# Changing a minibinder's side chains against a DRTGG domain

A methionine sits on a helix at one side of this binding site, flanked in sequence by a leucine and a serine. It belongs to a bacterial DRTGG domain-containing protein, the target of a 71-residue minibinder. All structures and binding effects here are predictions, not measurements, and may be mistaken.

Target sequence: MRLSEVKRILKAQVATGEDRLDMEIMAGAGGDLMSDILRGPKEGVLLLSGLNNIQSVRTAVIAGASALILVRDKIPDDDMKDQARENGLPLLTTPFTMFTACGRLFSAGLRGVEKKRPE

Starting binder: SNLSPAGQAADRRLLPQIPQYFRDLVRAERREYRRLYGDPPRLEAEIRAFRRLLRANLRRYRARVRRRLAQ

A model of the two together, with the target as the first chain:
């Protein structure tokens, strides 16, 4: 699905990267530990996090994530927005909690990062 | 193109910061792990595993940057 549809589904605001909303998102992953962000392949992966700090942005960039979404209406500061913009990482915010945000995307057909579908 | 001048400048800016960034991330992960799980007896084993995971990601990131800058 396109990041513009992700924005619509999550009622998201764009903190930076408005010019990248046509990007294709292949899968989603959510977590609040840096190890959750770093685990597994990240090309085409949308990351959801509750970590409203510069470390989450830098980690997403290093992991090679396609976009980062902050849950629970977290508001990134200017340093976070600057880092995300400089690295071409779309940064969005959503009013939903982690569970609801993930659930809305999954119900819309976005897959998790598992290589095989668990039964 | 994925090789914009802004993207290359950001790569060159981030690479020198990686040693400090590594230290900051390990400190942050330890704090967050303690906040979520208290002070479990396996904390240091989990941090050692995180350091390995972080090193692997940093190696891949450096390789991606080198490829982008060589083009």

The binder began with two helices against the target. From helix 1, E29 hydrogen-bonded to the backbone of that methionine, the target's M34, and to neighboring S35, while Y21 lay against the target's R58 and I62. Helix 2 ran across the target's L38 and I62.

At each step, a script changed the reference, meaning the best design so far, and the variant was compared with it.

## L54W and R64H

With L54W and R64H, the design ranked lower than the start. On helix 2, the larger W54 kept leucine's contact with the target's L38 and also reached I62. But H64 lost arginine's hydrogen bond to the I62 backbone, and the binder's L58 came off I62 too. Tryptophan may have crowded its neighbor, or histidine may have been too short. The start remained the reference.

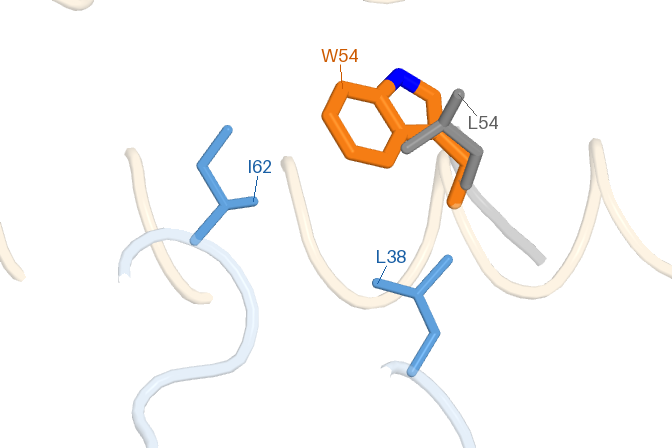
L54W beside the target's L38 and I62, with the old side chain in gray, the new one in orange and target residues in blue. In every panel, a dashed line is a polar contact in that particular model; the text goes by what most predictions agree on, which may be fewer bonds.

## D11G, L25M and E46H

D11G, L25M and E46H together scored above the start and became the reference. On helix 1, L25 had rested against the target's Q55, whereas M25 reached M34, T59 and I62. A flexible, nonpolar methionine plausibly suits that largely greasy surface. Position 11 made no steady contact either way, and H46 only grazed the target's L33 and S35. M25 is the most visible explanation, though it was not tested alone.

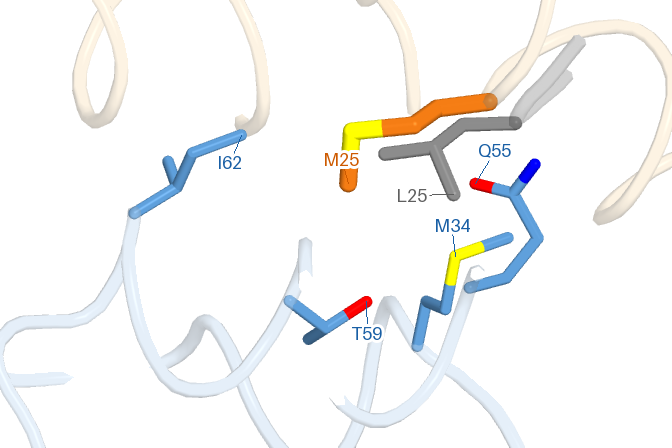
L25M with the target's M34, Q55, T59 and I62.

## L14F and E29R

The pair L14F and E29R ranked lower and was dropped. F14 gained contact with the target's Q83 and N87, where leucine had only brushed N87. R29 still hydrogen-bonded to the target's S35, but lost glutamate's bond to the M34 backbone and its packing against L33 and M34. A carboxylate can accept a hydrogen bond from a backbone NH and arginine's side chain cannot, which may have contributed.

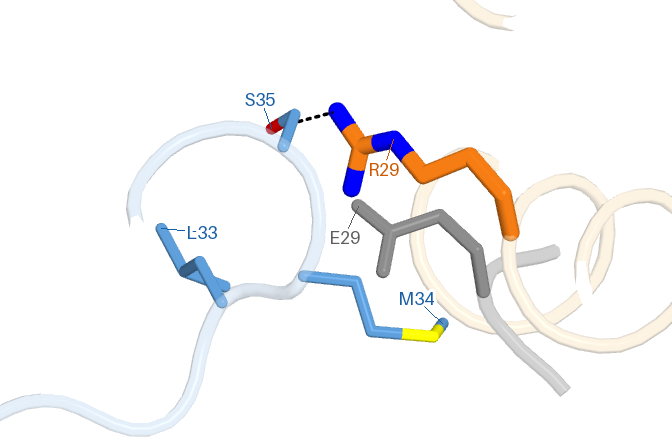
E29R near the target's L33, M34 and S35.

## L58V, Y61D and R64K

Combining L58V, Y61D and R64K put the design far below the reference. In the reference, these helix 2 residues had covered the target's V61 and I62, with R64 bonding to their backbone. The variant could not be placed reliably, so its contacts are unknown. Shorter side chains, including an aspartate facing nonpolar surface, may have left that patch poorly covered.

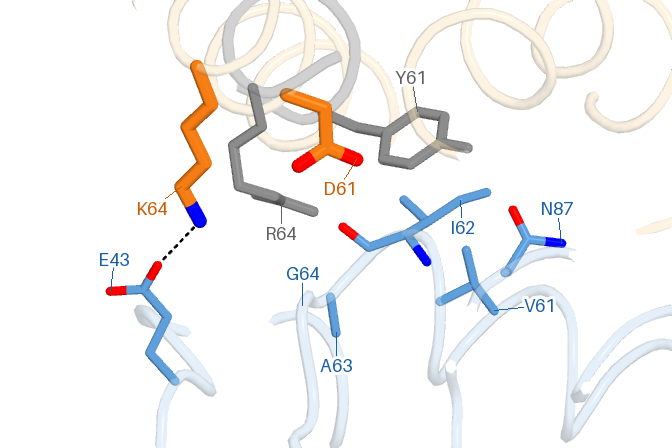
R64K and Y61D with target residues including E43, V61, I62 and N87.

## F50Q and Y61K

F50Q with Y61K also scored far below the reference, which stayed in place. The binder's F50 had lain across the target's M34, S35 and L38, and Y61 against V61 and I62. Both rings were removed at once and no dependable complex emerged, so the loss could not be assigned to either.

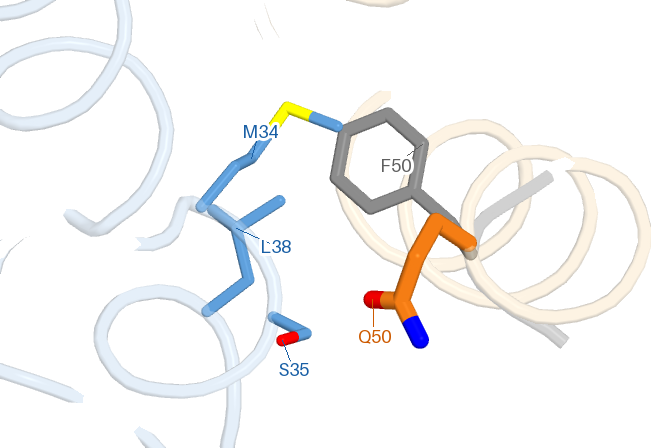
F50Q beside the target's M34, S35 and L38.

## E29N and Y61K

Pairing E29N with Y61K left the ranking about level, and the reference was retained. N29 gave up glutamate's hydrogen bonds and barely met the target's M34. K61 kept tyrosine's packing on the target's V61 and I62 and added a hydrogen bond to the V61 backbone. Lysine can do both because it has a hydrocarbon stem and an amino tip. A gain at one position may have offset a loss at the other.

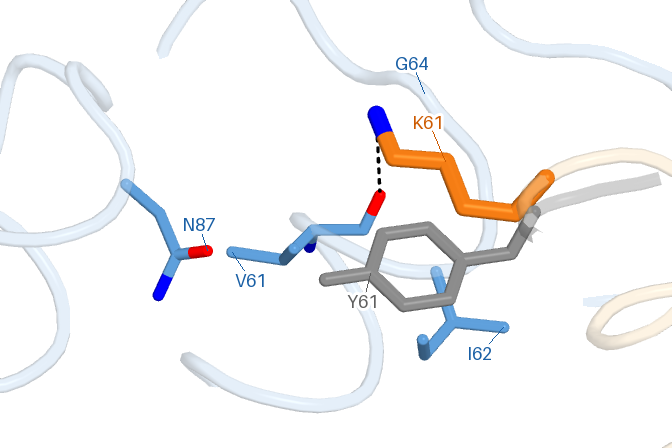
Y61K with the target's V61, I62, G64 and N87.

## E29S, N57T and R64E

The variant carrying E29S, N57T and R64E ranked lower and was set aside. S29 lost the hydrogen bonds to the target's M34 and S35. T57 packed against the target's L38 and I62 but lacked asparagine's bond to the L38 backbone, and E64 no longer held the backbone of V61 and I62. Each change removed hydrogen bonding, which the added packing apparently did not repay.

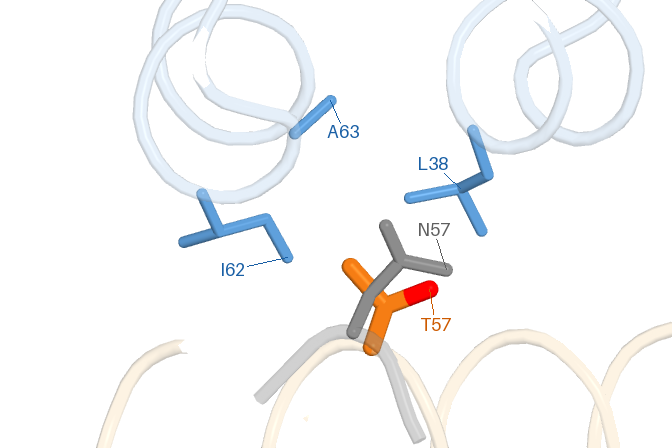
N57T near the target's L38, I62 and A63.

## I47M and F50S

I47M and F50S lifted the design above the reference, and both were carried forward. Position 47 had no steady target contact before or after. S50 only skimmed the target's M34 and S35, where phenylalanine had packed against both and L38. Elsewhere, the binder's L54 gained the target's M34, M25 gained R58, and Y61 gained N87. Removing the ring may have let the helices settle differently, but the contacts do not clearly explain the improvement.

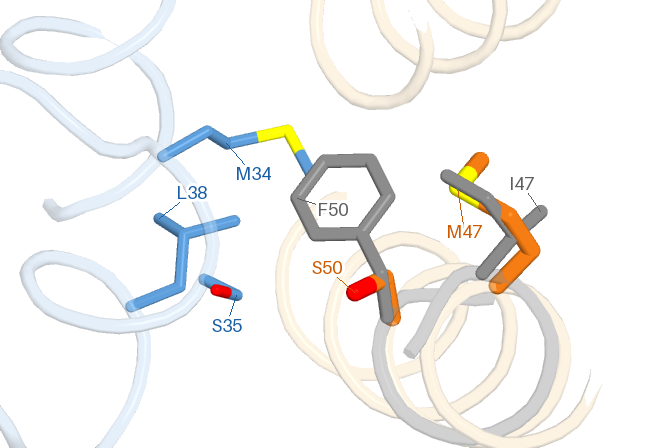
F50S and I47M with the target's M34, S35 and L38.

## Q17S, Y33Q and L53W

A step combining Q17S, Y33Q and L53W ranked far lower and was discarded. The binder's Q17 had hydrogen-bonded to the target's Q83, Y33 had lightly touched L33, and L53 had rested on S35 and R39. The variant's position on the target was uncertain. Tryptophan may have been too bulky for leucine's place, though the other changes could also be responsible.

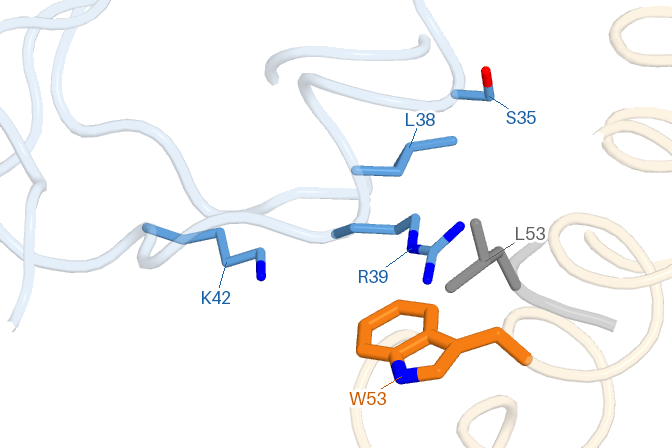
L53W beside the target's S35, L38, R39 and K42.

## L58H and Y61K

With L58H and Y61K, the design scored above the reference and replaced it. H58 packed on the target's I62, as leucine had. K61 gave up tyrosine's contact with the target's N87, kept V61 and I62, and again bonded to the V61 backbone. On helix 1, L14 gained the target's V61 and A28 gained M34.

Y61K had now appeared in a large loss, a tie and a gain, so its companions evidently mattered. Here E29 was intact, which may have let lysine's backbone bond count as a net benefit.

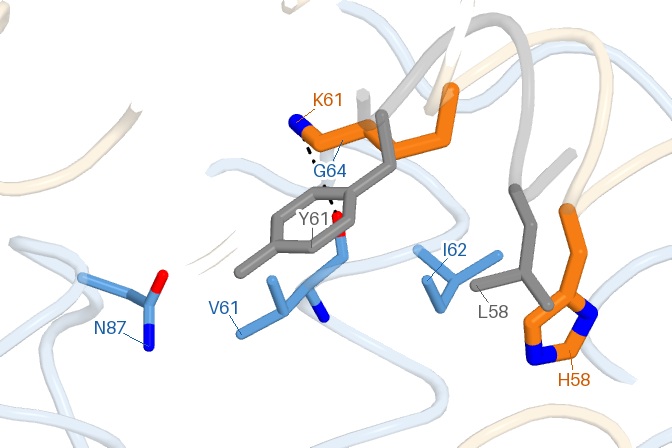
Y61K and L58H with the target's V61, I62, G64 and N87.

## E29G and L54H

E29G plus L54H fell far below the new reference, and neither was kept. E29 had been bonding to the backbone of the target's M34 and S35 and to the S35 side chain, while L54 packed on S35 and L38. No trustworthy pose was found. Glycine has no side chain to make those bonds and tends to weaken helices, and histidine is a more polar partner for the target's L38.

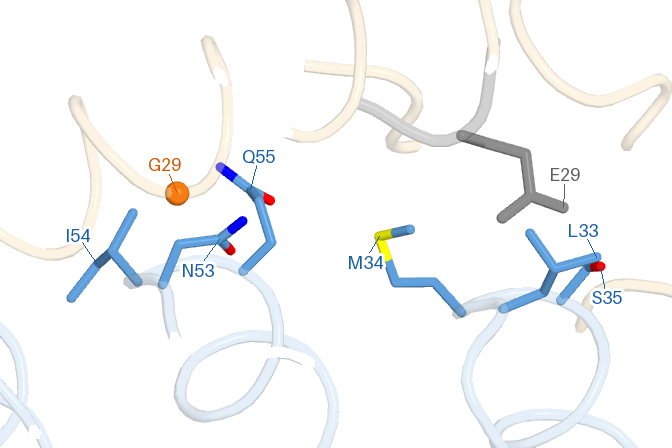
E29G, laid onto the reference's pose, with target residues including L33, M34 and S35.

## H46E, S50F and K61Y

H46E, S50F and K61Y restored three starting residues, and the result ranked far lower. F50 regained its packing on the target's M34, S35 and L38, while E46 lost histidine's faint contacts. Y61 covered the target's V61 and I62 without lysine's backbone bond. On helix 1, D24 lost its salt bridge to the target's R58, and Y21 its hydrogen bond to Q83. The rings may have shifted the binder at the expense of these polar contacts. The reference stood.

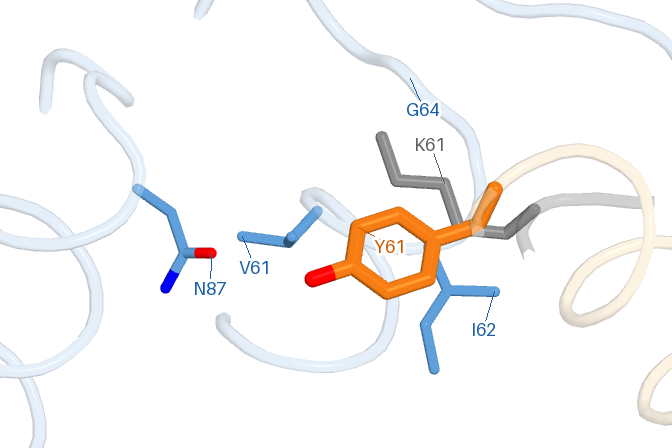
K61Y near the target's V61, I62, G64 and N87.

## N57Y and H58Y

Introducing N57Y and H58Y gave a design that scored far below the reference and was rejected. N57 had packed on the target's L38 and bonded to its backbone, with H58 next door on I62. The variant had no reliable placement. Adjacent tyrosines may have been too large here, and tyrosine could hardly reproduce asparagine's short reach to the backbone.

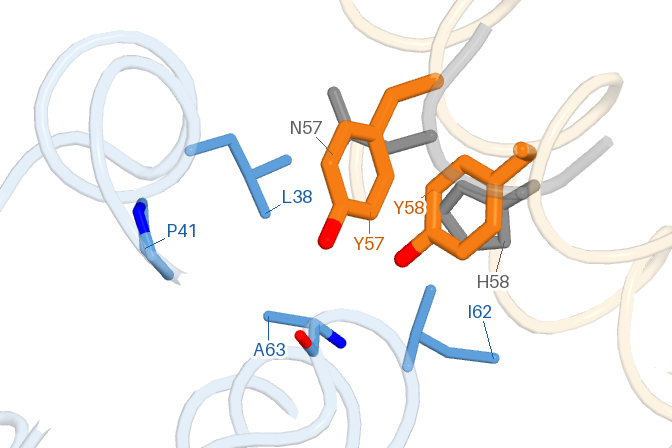
N57Y and H58Y with the target's L38, P41, I62 and A63.

## Y21T, A28N and L53Q

Y21T, A28N and L53Q together ranked far lower, leaving the reference as it was. The binder's Y21 had spanned the target's R58 and I62 and bonded to Q83, A28 had sat against M34 and Q55, and L53 against S35 and R39. The new complex was too uncertain to read. Threonine lacks tyrosine's reach, and the other changes put polar amides where nonpolar side chains had packed.

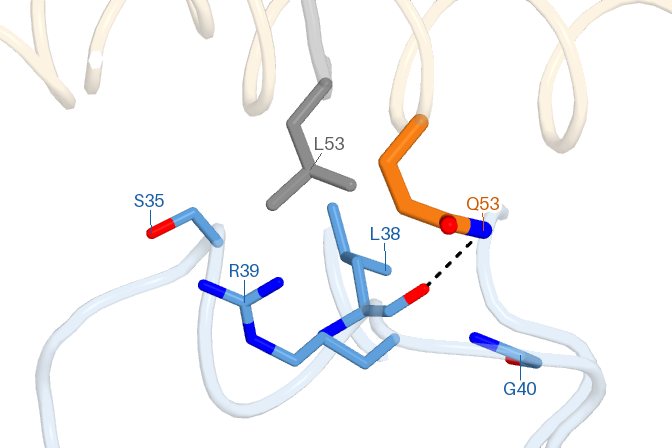
L53Q beside the target's S35, L38, R39 and G40.

## Q17M and E29L

The changes Q17M and E29L sent the design far down the ranking and were dropped. Q17 had only brushed the target's Q83, whereas E29 had made hydrogen bonds at M34 and S35. Although no convincing pose was available to inspect, leucine's side chain cannot form such bonds, making E29L the likelier cause.

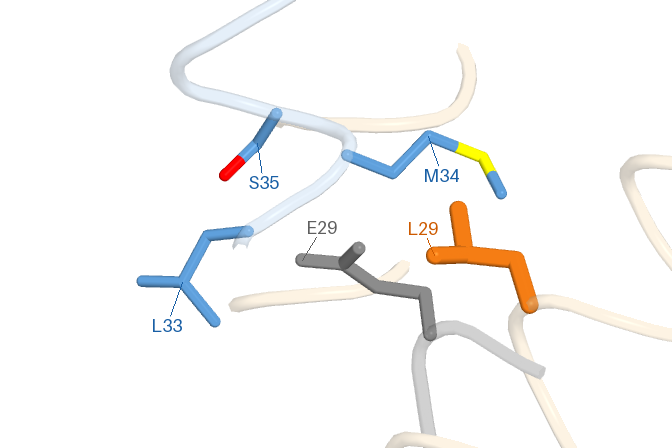
E29L with the target's L33, M34 and S35.

## A28P, E32N and L36R

With A28P, E32N and L36R, the design scored far below the reference and went no further. Along helix 1, A28 had touched the target's M34 and Q55, E32 had packed on M34 and L51, and L36 on L33. The model could not settle on a binding mode. Proline may have distorted the helix right beside E29, while the other changes altered its packing.

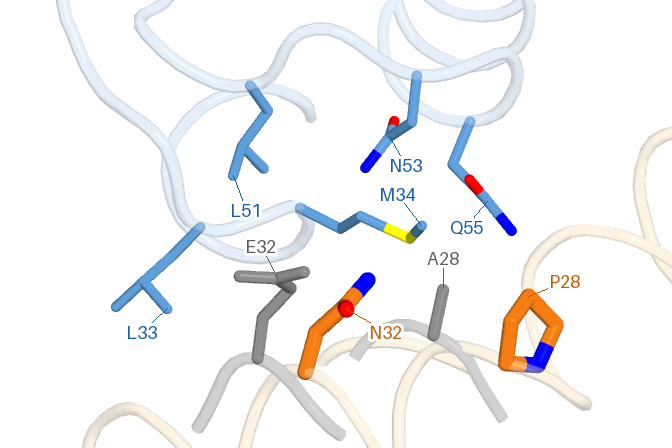
E32N and A28P near the target's L33, M34, L51, N53 and Q55.

## E29Q and N57S

E29Q and N57S, both chemically modest, ranked far lower and were not adopted. The original side chains had bonded to the target's backbone, E29 at M34 and S35 and N57 at L38. Glutamine keeps glutamate's length without its charge, and serine is shorter than asparagine. Weakening both attachments at once may explain why no credible pose remained.

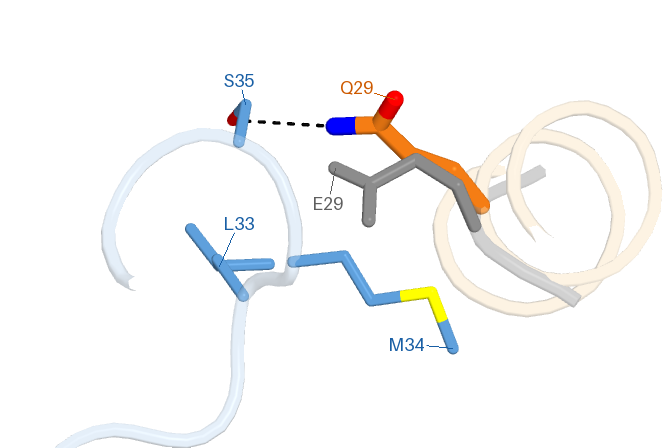
E29Q beside the target's L33, M34 and S35.

## A28L and L53R

A28L with L53R scored far below the reference, which was again retained. L28 touched the target's M34 and Q55, as alanine had. R53 kept leucine's contacts with the target's S35 and R39 but brought a positive charge close to that arginine. The binder's E32 also came off the target's M34, and L54 off L38. Charge repulsion and extra bulk are both plausible causes.

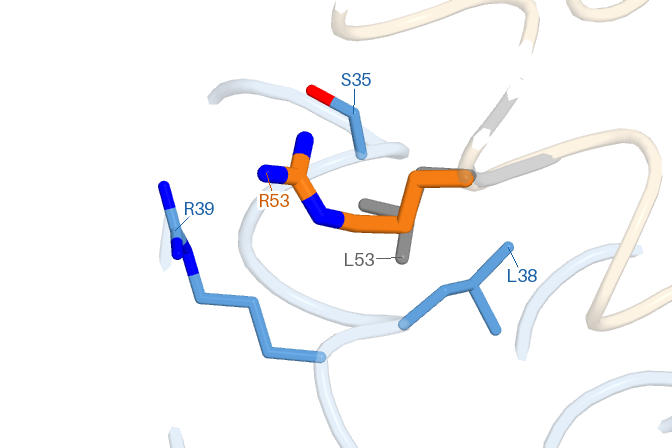
L53R with the target's S35, L38 and R39.

## The final design

The best design was the one reached with L58H and Y61K, which also carried D11G, L25M, E46H, I47M and F50S. It ranked far higher than the start, and its interface was predicted with confidence.

Final binder: SNLSPAGQAAGRRLLPQIPQYFRDMVRAERREYRRLYGDPPRLEAHMRASRRLLRANHRRKRARVRRRLAQ

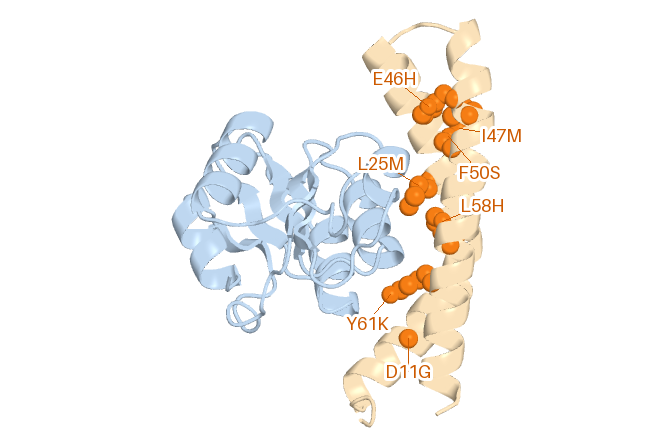
The whole final complex, with the target in pale blue, the binder in pale orange and side chains that differ from the start as orange spheres.

## What this target wants

The predictions favor side chains that hydrogen-bond to the target's backbone: binder E29 at M34 and S35, N57 at L38, and K61 at V61. No variant replacing E29 or N57 ranked higher, although one with E29N held level alongside Y61K.

Around those bonds, they favor close packing. On helix 1, a flexible M25 and a small A28 met the target's M34, while Y21 lay across R58 and I62, and acidic D24 paired with R58. On helix 2, leucines at 53 and 54 covered the target's S35, L38 and R39, and H58 rested on I62. Position 50 did best as a small serine, despite touching less of the target.

The predictions argue against large aromatics at binder positions 53, 54 and 57, a positive charge beside the target's R39, proline within helix 1, and an acidic residue at 61. Because every step combined changes, these preferences are inferences about individual positions, and none has been tested by experiment.